Successive side-chain swaps in a minibinder for a plastocyanin-like domain

The target is a plastocyanin-like domain-containing protein from Mesangiospermae, and the sequence shown may be one domain of it. Its binding site poses a mixed chemical problem. Histidines and a cysteine on strands offer polar groups, and tyrosines, a methionine and a proline offer greasy surface. A loop rich in glycine and proline exposes its backbone, and a cluster of acidic residues sits at one edge. A binder has to satisfy the polar groups without giving up close nonpolar contact.

The binder is a helical minibinder of 94 residues. Each step below makes one or two swaps in the best design so far, called the reference, and compares the result with it. The structures, and the verdicts on binding drawn from them, are all computed, not measured; whether any of these designs really binds is unknown.

Target sequence: MKFVIEKSPENEHDPSSVPATLMPHYPRPDAREASVTRRITMYEYTKNGTDEPTHLYLNARSYMDPVTETPKEGATEVWDVINLTDDNHPLHVHLAVFAVLEQRSLRRLDAFKACMVRRNDADACGLQRHLAGARRHVAPRQERGWKNVFKVRPGAVTRLLVRFKPLHAASAPEAETRFPFDVTTGPGYVYHCHILDHEDNEMMRPMKVVR

Starting design: QTEEEEYEFFFFLENLAYKDPEKAIFLFREFIEKSKKGSFSFYFAMFLELATYAQGNKKLSRRLIELMLELMKKFKYSERKQQFYFHIMRRLAQ

Here is the predicted structure of the unmutated complex.
């Protein structure tokens, strides 16, 4: 079944369907807008004696572990998504929209992974040393813009600019800078990657939006 | 259905749900009825999103709980995945 969907131009993957003038008033995403920088690390643990994954985690936690991300409504944040798995993972962030700023391949990846397994702390493991001189990949024009899902490359850091406000409010008058519903109530929101139905490990974490 | 179809539907429903959650739940039911696979991460994330808009509305909350139960009957999730759905149901019943 095919649904008729109204897509924003930034979420279309066909560059011929997104005219250059469709979004003339959106400011370019800029990391300097962010008040918070977060490290989000994708882990894959394997069963001894096999190459088969037994656990897929974000920041070495599962969905039922206590909340660690409490973004403020209206805030702009930088998320450095560190994919230490061997696969591409489509990262989905609920409620928020994000722009991909860059991807950088980690140098000396095996050394970085070994430290991260022991410490689960990207800065203590020398993230900046592993990014120094690293190959930088800037998103092609057709992948630029605001979206809520993106396939992150293995062995790389994908830097996202994440906004916790409606897409139309990014350039709108101040009166339209909040969501039209109370984002602080209910069971909350998640960020996650798609893991197919046959795995018991979910790469998913809650986030609690605050005011 | 494919991963692309799941992403397209999620994006569509997310944009509809805060404006018209009743219609969003109706269309989500239709998607589930035609679905060929249980795609746990996709469905759990969808229910979590819709529960945010339905909380405080007893009619919508009941409809979401009923829909989760229908999904769980259709695809026979593991006990651990069932606990994730029960987590949402408990929040909606408050």
């Amino acid at each position: 079944m095919k649904f008729v969907i109204e897509k924003s131009p930034e979420n279309e993957h066909d560059p011929s369907s997104v005219p250059a003038t469709l979004m003339p008033h959106y400011p370019r995403p800029d990391a300097r807008e962010a008040s918070v920088t977060r490290r989000i690390t994708m882990y894959e643990y394997t069963k001894n004696g096999t190459d088969e994954p037994t656990h897929l985690y974000l920041n070495a936690r599962s969905y039922m572990d206590p909340v660690t991300e409490t973004p403020k409504e209206g805030a702009t944040e930088v998320w450095d998504v560190i994919n230490l798995t061997d696969d591409n993972h489509p990262l989905h962030v609920h409620l928020a929209v994000f722009a991909v700023l860059e991807q950088r391949s980690l140098r000396r990846l095996d050394a970085f992974k070994a430290c991260m397994v022991r410490r689960n702390d990207a800065d203590a493991c020398g993230l900046q040393r592993h990014l120094a001189g690293a190959r930088r990949h800037v998103a092609p024009r057709q992948e630029r813009g605001w979206k809520n899902v993106f396939k992150v490359r293995p062995g790389a850091v994908t830097r996202l600019l994440v906004r916790f406000k409606p897409l139309h409010a990014a350039s709108a008058p101040e009166a339209e800078t909040r969501f039209p519903f109370d984002v602080t109530t209910g069971p909350g929101y998640v960020y996650h990657c798609h893991i197919l139905d046959h795995e018991d490990n979910e790469m998913m974490r809650p986030m609690k939006v605050v005011r | 259905q494919t991963e692309e179809e799941e992403y397209e539907f999620f994006f569509f429903l997310e944009n509809l749900a805060y404006k018209d959650p009743e219609k969003a739940i109706f269309l989500f039911r239709e998607f589930i009825e035609k679905s060929k696979k249980g795609s746990f991460s996709f469905y759990f994330a969808m229910f979590l999103e819709l529960a945010t808009y339905a909380q405080g509305n007893k009619k919508l909350s009941r409809r979401l709980i009923e829909l989760m139960l229908e999904l769980m009957k259709k695809f026979k999730y593991s006990e651990r995945k069932q606990q994730f759905y029960f987590h949402i149901m408990r929040r909606l019943a408050q």

1. The first step is E30D + F40D. E30, on helix 2, has no steady contact with the target. F40, on helix 3, lies against the target's E202, and its backbone hydrogen-bonds to the target's D197. Together the swaps are predicted to leave binding about level, and the starting design remains the reference. D30 still finds no steady contact, while D40 only grazes the target's E199. An acidic side chain beside acidic E199 and E202 has little to attract it, but the contacts lost at F40 seem to have been worth little as well.

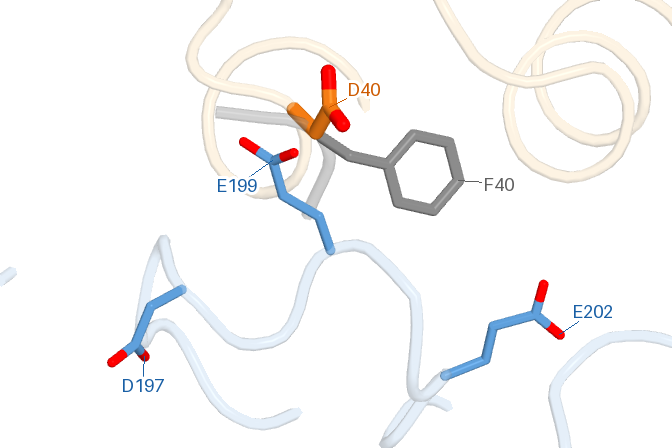
Close-up of F40D near the target's D197, E199 and E202, with the old side chain gray, the new one orange and the target's residues blue. The close-ups each come from a single predicted structure, whose polar contacts are dashed; the discussion ignores those that don't recur across predictions.

2. Next comes L48V + E49N, on helix 3. L48 lies against the target's P187, G188, Y189 and V190, and E49 hydrogen-bonds to the target's H94. The pair is predicted to boost binding by a large margin, and it becomes the new reference. V48 now touches Y63, P187 and V190, while N49 makes only slight contact with H94 and Y189. Nearby, the binder's T52 gains contact with G188, and Y53 gains both packing and a hydrogen bond with Y189. A plausible reading is that smaller side chains let the neighbors settle closer, but the two swaps came together and the credit cannot be divided.

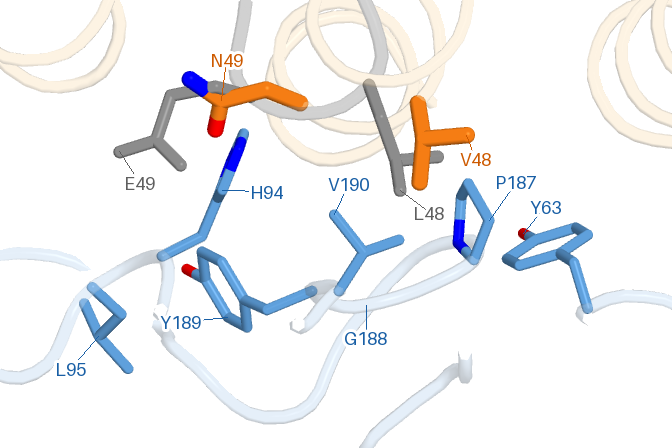
Close-up of L48V and E49N with the target's Y63, H94, L95, P187, G188, Y189 and V190.

3. This step is F11W + A45V. F11, on helix 1, sits against the target's N148, and A45, on helix 3, against H192. The double swap is expected to hurt binding badly, so the reference stands. W11 has only faint contact with the target's E6 and N148. V45 touches more than alanine did, reaching H94, V190 and H192, yet the binder shifts in its modelled pose and S41 loses its hydrogen bonds to H192 and to the backbone of C193. The added bulk probably forces that shift, though either swap could be the cause.

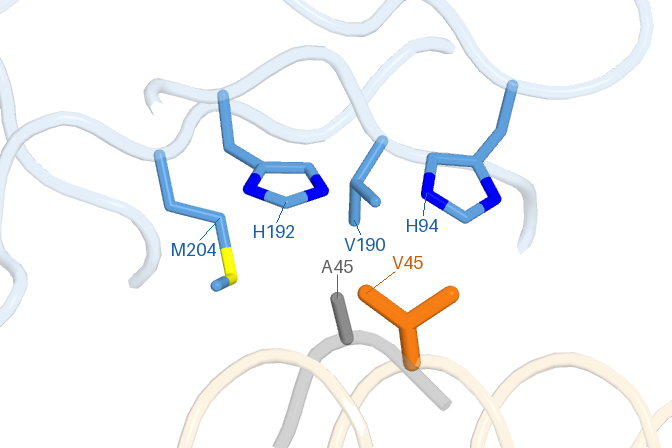
Close-up of A45V with the target's H94, V190, H192 and M204.

4. Here V48H is tried alone. In the reference, V48 rests against the target's Y63, P187 and V190. The swap is predicted to diminish binding greatly and is not carried forward. On paper H48 is the busier residue: it hydrogen-bonds to Y63 and to the backbone of G188, and it also touches P187, Y189 and V190. Elsewhere, S41 loses its bond to the backbone of C193 and T52 its contact with G188. The likely lesson is that a polar ring is a poor substitute for a small nonpolar side chain here, even when it finds partners.

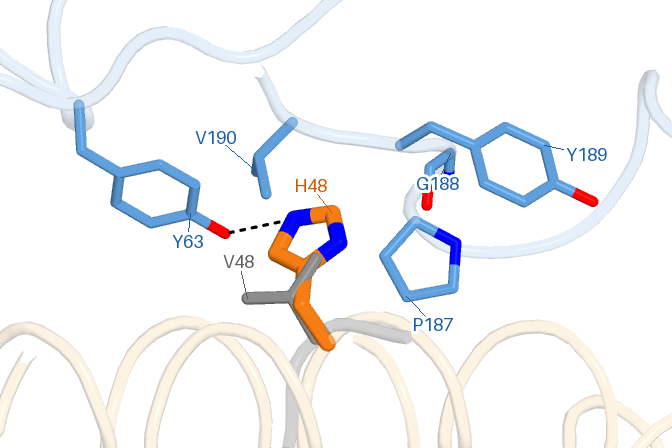
Close-up of V48H with the target's Y63, P187, G188, Y189 and V190.

5. The swaps are E14Q + T52Y. E14, on helix 1, hydrogen-bonds to the target's H92 and to the backbone of L95, and lies against H94. T52, on helix 3, hydrogen-bonds to the backbone of G188 and touches G188 and Y189. Binding is expected to suffer heavily, and the reference is kept. The model does not place this variant reliably, so its new contacts cannot be read. Tyrosine is much larger than threonine and may not fit against the G188 loop, but the loss of negative charge at position 14 could matter too.

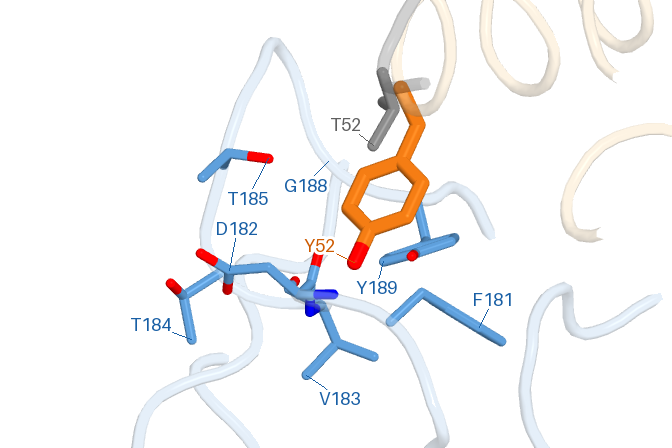
Close-up of T52Y, laid onto the earlier design's pose, with the target's F181, D182, V183, T184, T185, G188 and Y189.

6. A45G is a single swap on helix 3, where A45 sits against the target's H192. It is predicted to diminish binding, plainly though not drastically, and the reference is unchanged. G45 makes only passing contact with H94, V190 and M204, and S41 again loses its bond to the backbone of C193. Removing even one methyl group probably leaves this spot underfilled.

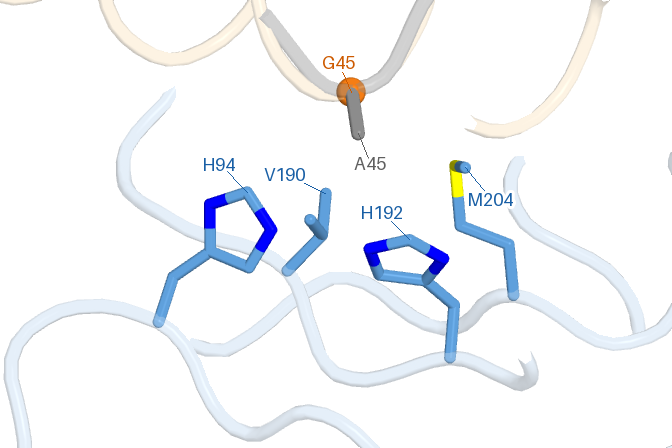
Close-up of A45G with the target's H94, V190, H192 and M204.

7. F11H + H87W changes one residue on helix 1 and one on helix 5. F11 sits against the target's N148, and H87 against M64. The pair is expected to hurt binding severely, and the reference holds. Locally the new residues look well engaged: H11 hydrogen-bonds to N148, and W87 touches both Y63 and M64. The losses lie elsewhere, as the binder's R91 gives up its bond to the backbone of G186 and its contact with P187, and T52 its contact with G188. Those losses may explain the result, but which swap brings them about remains open.

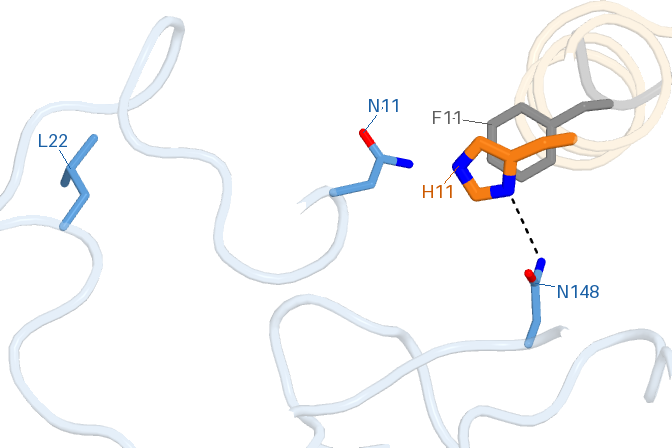
Close-up of F11H with the target's N11, L22 and N148.

8. The next pair is S41N + V48L, both on helix 3. S41 hydrogen-bonds to the target's H192 and to the backbone of C193, while V48 rests against Y63, P187 and V190. Compared with the reference, which is retained, the variant is predicted to bind far less well. N41 keeps the bond to the C193 backbone and touches M204, but loses H192. L48 reaches the same three residues as valine. The pose moves, and both T52's hold on G188 and Y53's hydrogen bond to Y189 disappear. Both new side chains are larger, which may be what displaces the helix.

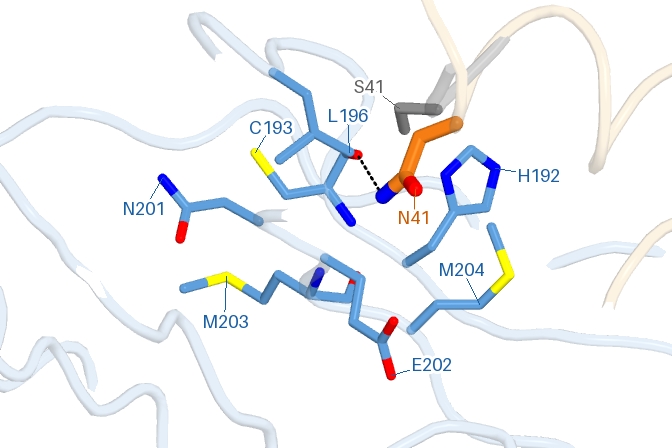
Close-up of S41N with the target's H192, C193, L196, N201, E202, M203 and M204.

9. F44L tests a single position on helix 3, where F44 lies against the target's Y63 and M204. The swap is expected to hurt binding strongly, and the reference stays in place. L44 still touches M204 but exchanges Y63 for the acidic E202. The pose shifts, and S41 loses its bonds to both H192 and C193. Leucine lacks the flat aromatic ring that phenylalanine offers to Y63 and M204, a likely reason for the drop.

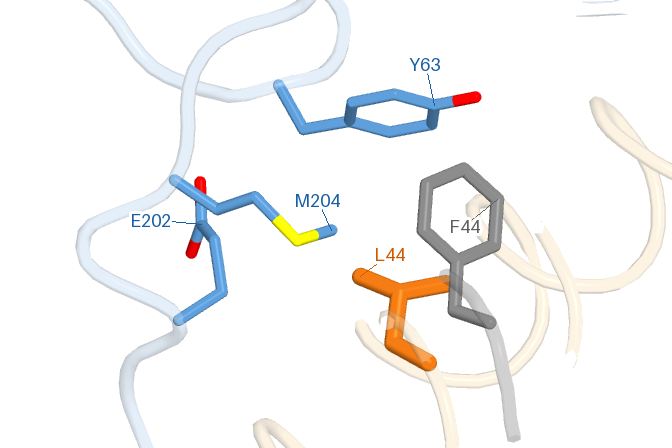
Close-up of F44L with the target's Y63, E202 and M204.

10. A51G + T52V alters two neighbors on helix 3. A51 touches the target's P187; T52 hydrogen-bonds to the backbone of G188 and lies against G188 and Y189. The combination is predicted to diminish binding by a wide margin, so neither swap is adopted. The variant's position on the target is too uncertain for its contacts to be described. Valine is close to threonine in size but has no hydroxyl, so a lost hydrogen bond is a reasonable suspect, with the contribution of A51G unresolved.

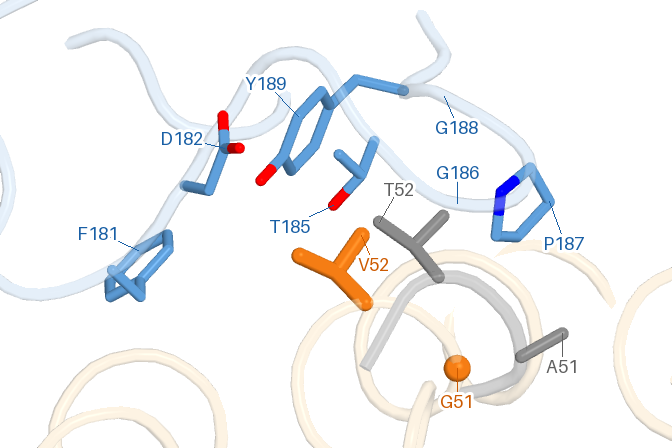
Close-up of T52V and A51G with the target's F181, D182, T185, G186, P187, G188 and Y189.

11. The step S41M + T52L replaces two hydroxyl-bearing side chains on helix 3. S41 bonds to the target's H192 and to the C193 backbone, and T52 to the G188 backbone, while also touching G188 and Y189. Binding is expected to fall sharply, and the reference is not replaced. M41 lies against H194 and L196, and L52 against P187, G188 and Y189, so nonpolar contact is plentiful. None of the three hydrogen bonds survives, however, and the pose shifts. Nonpolar side chains probably cannot repay that polar loss.

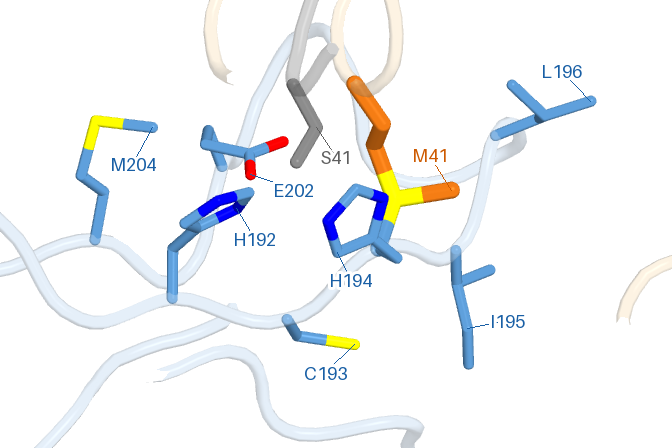
Close-up of S41M with the target's H192, C193, H194, I195, L196, E202 and M204.

12. Q55M + S78H moves to the binder's loops. Q55 sits against the target's G186, and S78 has no steady contact. The pair is predicted to bind much more weakly than the reference, which carries on. No dependable placement emerges for the variant, so the contacts cannot explain the result. Methionine lacks the polar amide of glutamine, which may matter beside an exposed loop, but S78H cannot be excluded as the cause.

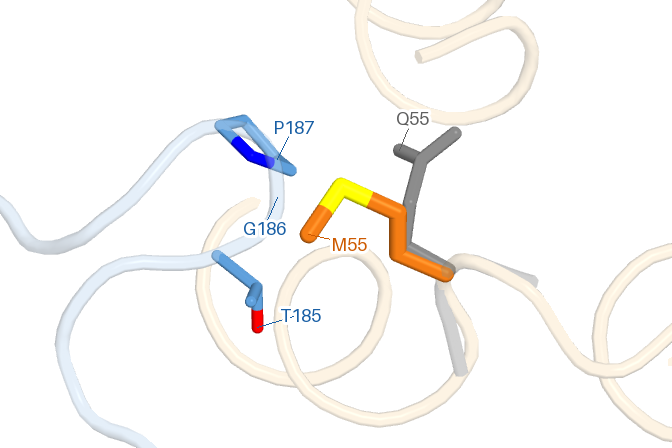
Close-up of Q55M, laid onto the earlier design's pose, with the target's T185, G186 and P187.

13. V48I returns to helix 3 and to the residue that rests against the target's Y63, P187 and V190. This small enlargement is expected to hurt binding, by a clear but not extreme amount, and V48 is kept. I48 still touches Y63 and V190 but no longer P187, and S41 loses its bond to the C193 backbone. Even one extra carbon seems to be more than the position readily accepts.

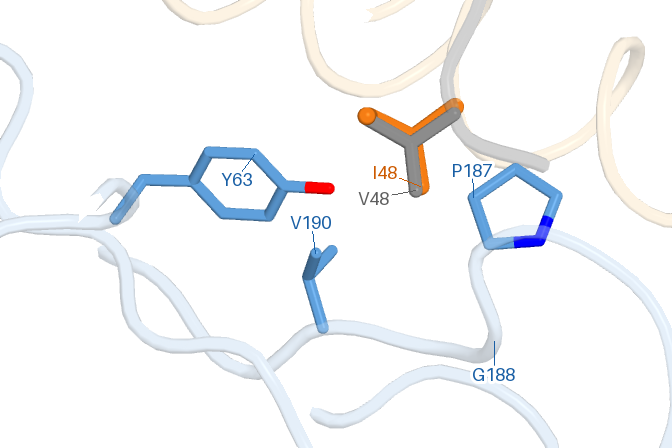
Close-up of V48I with the target's Y63, P187, G188 and V190.

14. With Y18I + H87V, two ring-bearing residues become aliphatic. Y18, on helix 1, lies against the target's F181, and H87, on helix 5, against M64. The prediction is a large loss of binding, and the reference persists. I18 still touches F181 and V87 still touches M64, but the pose shifts. The listed contacts do not account for so large a drop; the loss of ring surface is one possibility.

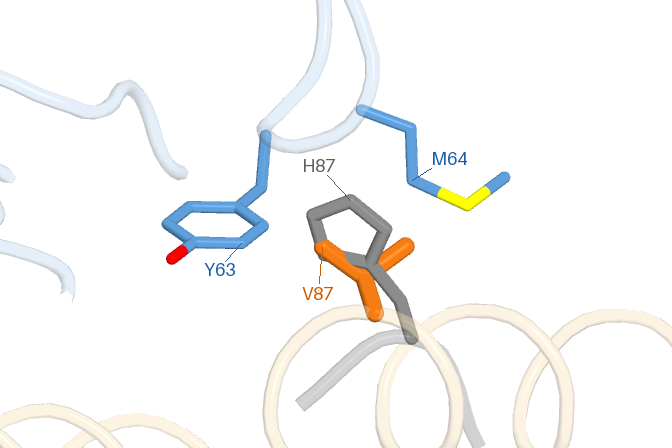
Close-up of H87V with the target's Y63 and M64.

15. I88W is a lone swap on helix 5, where I88 sits against the target's Y63 and P187. It is predicted to diminish binding greatly, leaving the reference as it was. The variant's pose is too uncertain to show what W88 touches. Tryptophan is far bulkier than isoleucine, and crowding against Y63 and P187 is the simplest explanation.

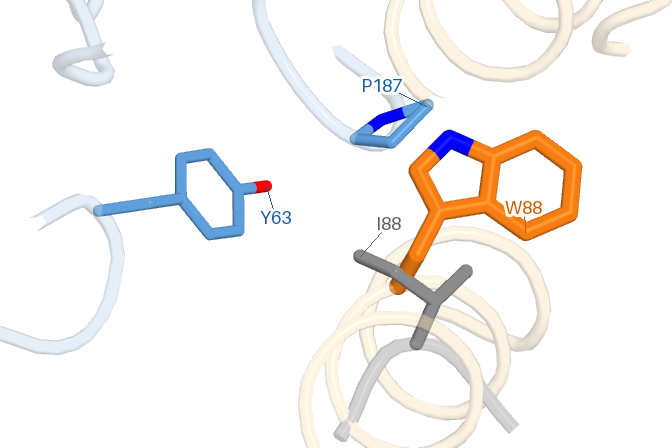
Close-up of I88W with the target's Y63 and P187.

16. Y53H also stands alone. Y53, on helix 3, touches the target's F181 and Y189 and hydrogen-bonds to Y189. The swap is predicted to boost binding, a plain gain, and it becomes the new reference. H53 keeps every one of those contacts. On helix 1, Y18 gains a hydrogen bond to the backbone of L95, while F84 loses contact with E202. The contacts explain the gain only in part; a smaller ring that is still aromatic and polar may simply fit better here.

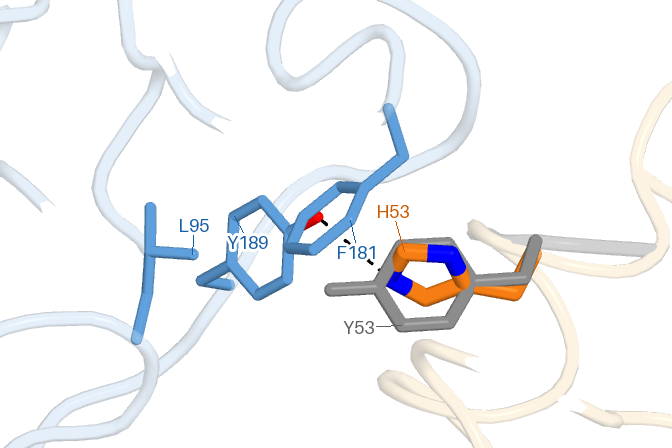
Close-up of Y53H with the target's L95, F181 and Y189.

The best design overall is therefore the one from step 16, which differs from the start by L48V, E49N and Y53H. It is predicted to bind far better than the starting design.

Final design: QTEEEEYEFFFFLENLAYKDPEKAIFLFREFIEKSKKGSFSFYFAMFVNLATHAQGNKKLSRRLIELMLELMKKFKYSERKQQFYFHIMRRLAQ

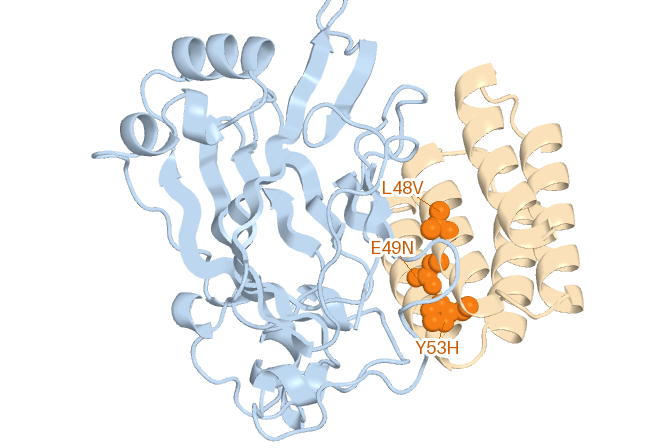
The whole final complex, with the target pale blue, the binder pale orange and the side chains that differ from the start shown as orange spheres.

What this target wants, as far as the predictions go, is a closely fitted helix 3 with small side chains at its center. Position 48 favors valine: isoleucine and histidine each do worse alone, and leucine appears only in weaker designs, though always alongside another difference. Position 45 favors alanine, since glycine alone is worse and valine fails in company with F11W. Position 44 needs an aromatic ring against Y63 and M204, and position 53 does best with histidine beside F181 and Y189. On helix 5, position 88 suits isoleucine and not tryptophan.

Polar contacts matter too, with less certainty. S41, facing H192 and the C193 backbone, and T52, facing the G188 backbone, favor small hydroxyl side chains; every replacement tried there is predicted to be much worse, but always with a second swap. S41's bond to C193 also vanishes in each of the single swaps V48H, A45G, F44L and V48I, so it may be a useful sign of a well-seated helix. The same caution covers F11, E14, Y18, A51, Q55 and H87, which the predictions favor keeping although no swap there was tested alone. Binder R80 and K81 pair with acidic E202 in the final model, a sensible match of charge that was never varied.

The predictions advise against adding bulk on helix 3 or at position 88, and against trading hydrogen bonds for greasy contact. They also warn against judging a swap by its number of new contacts: H48 gains several and is still predicted to bind far worse.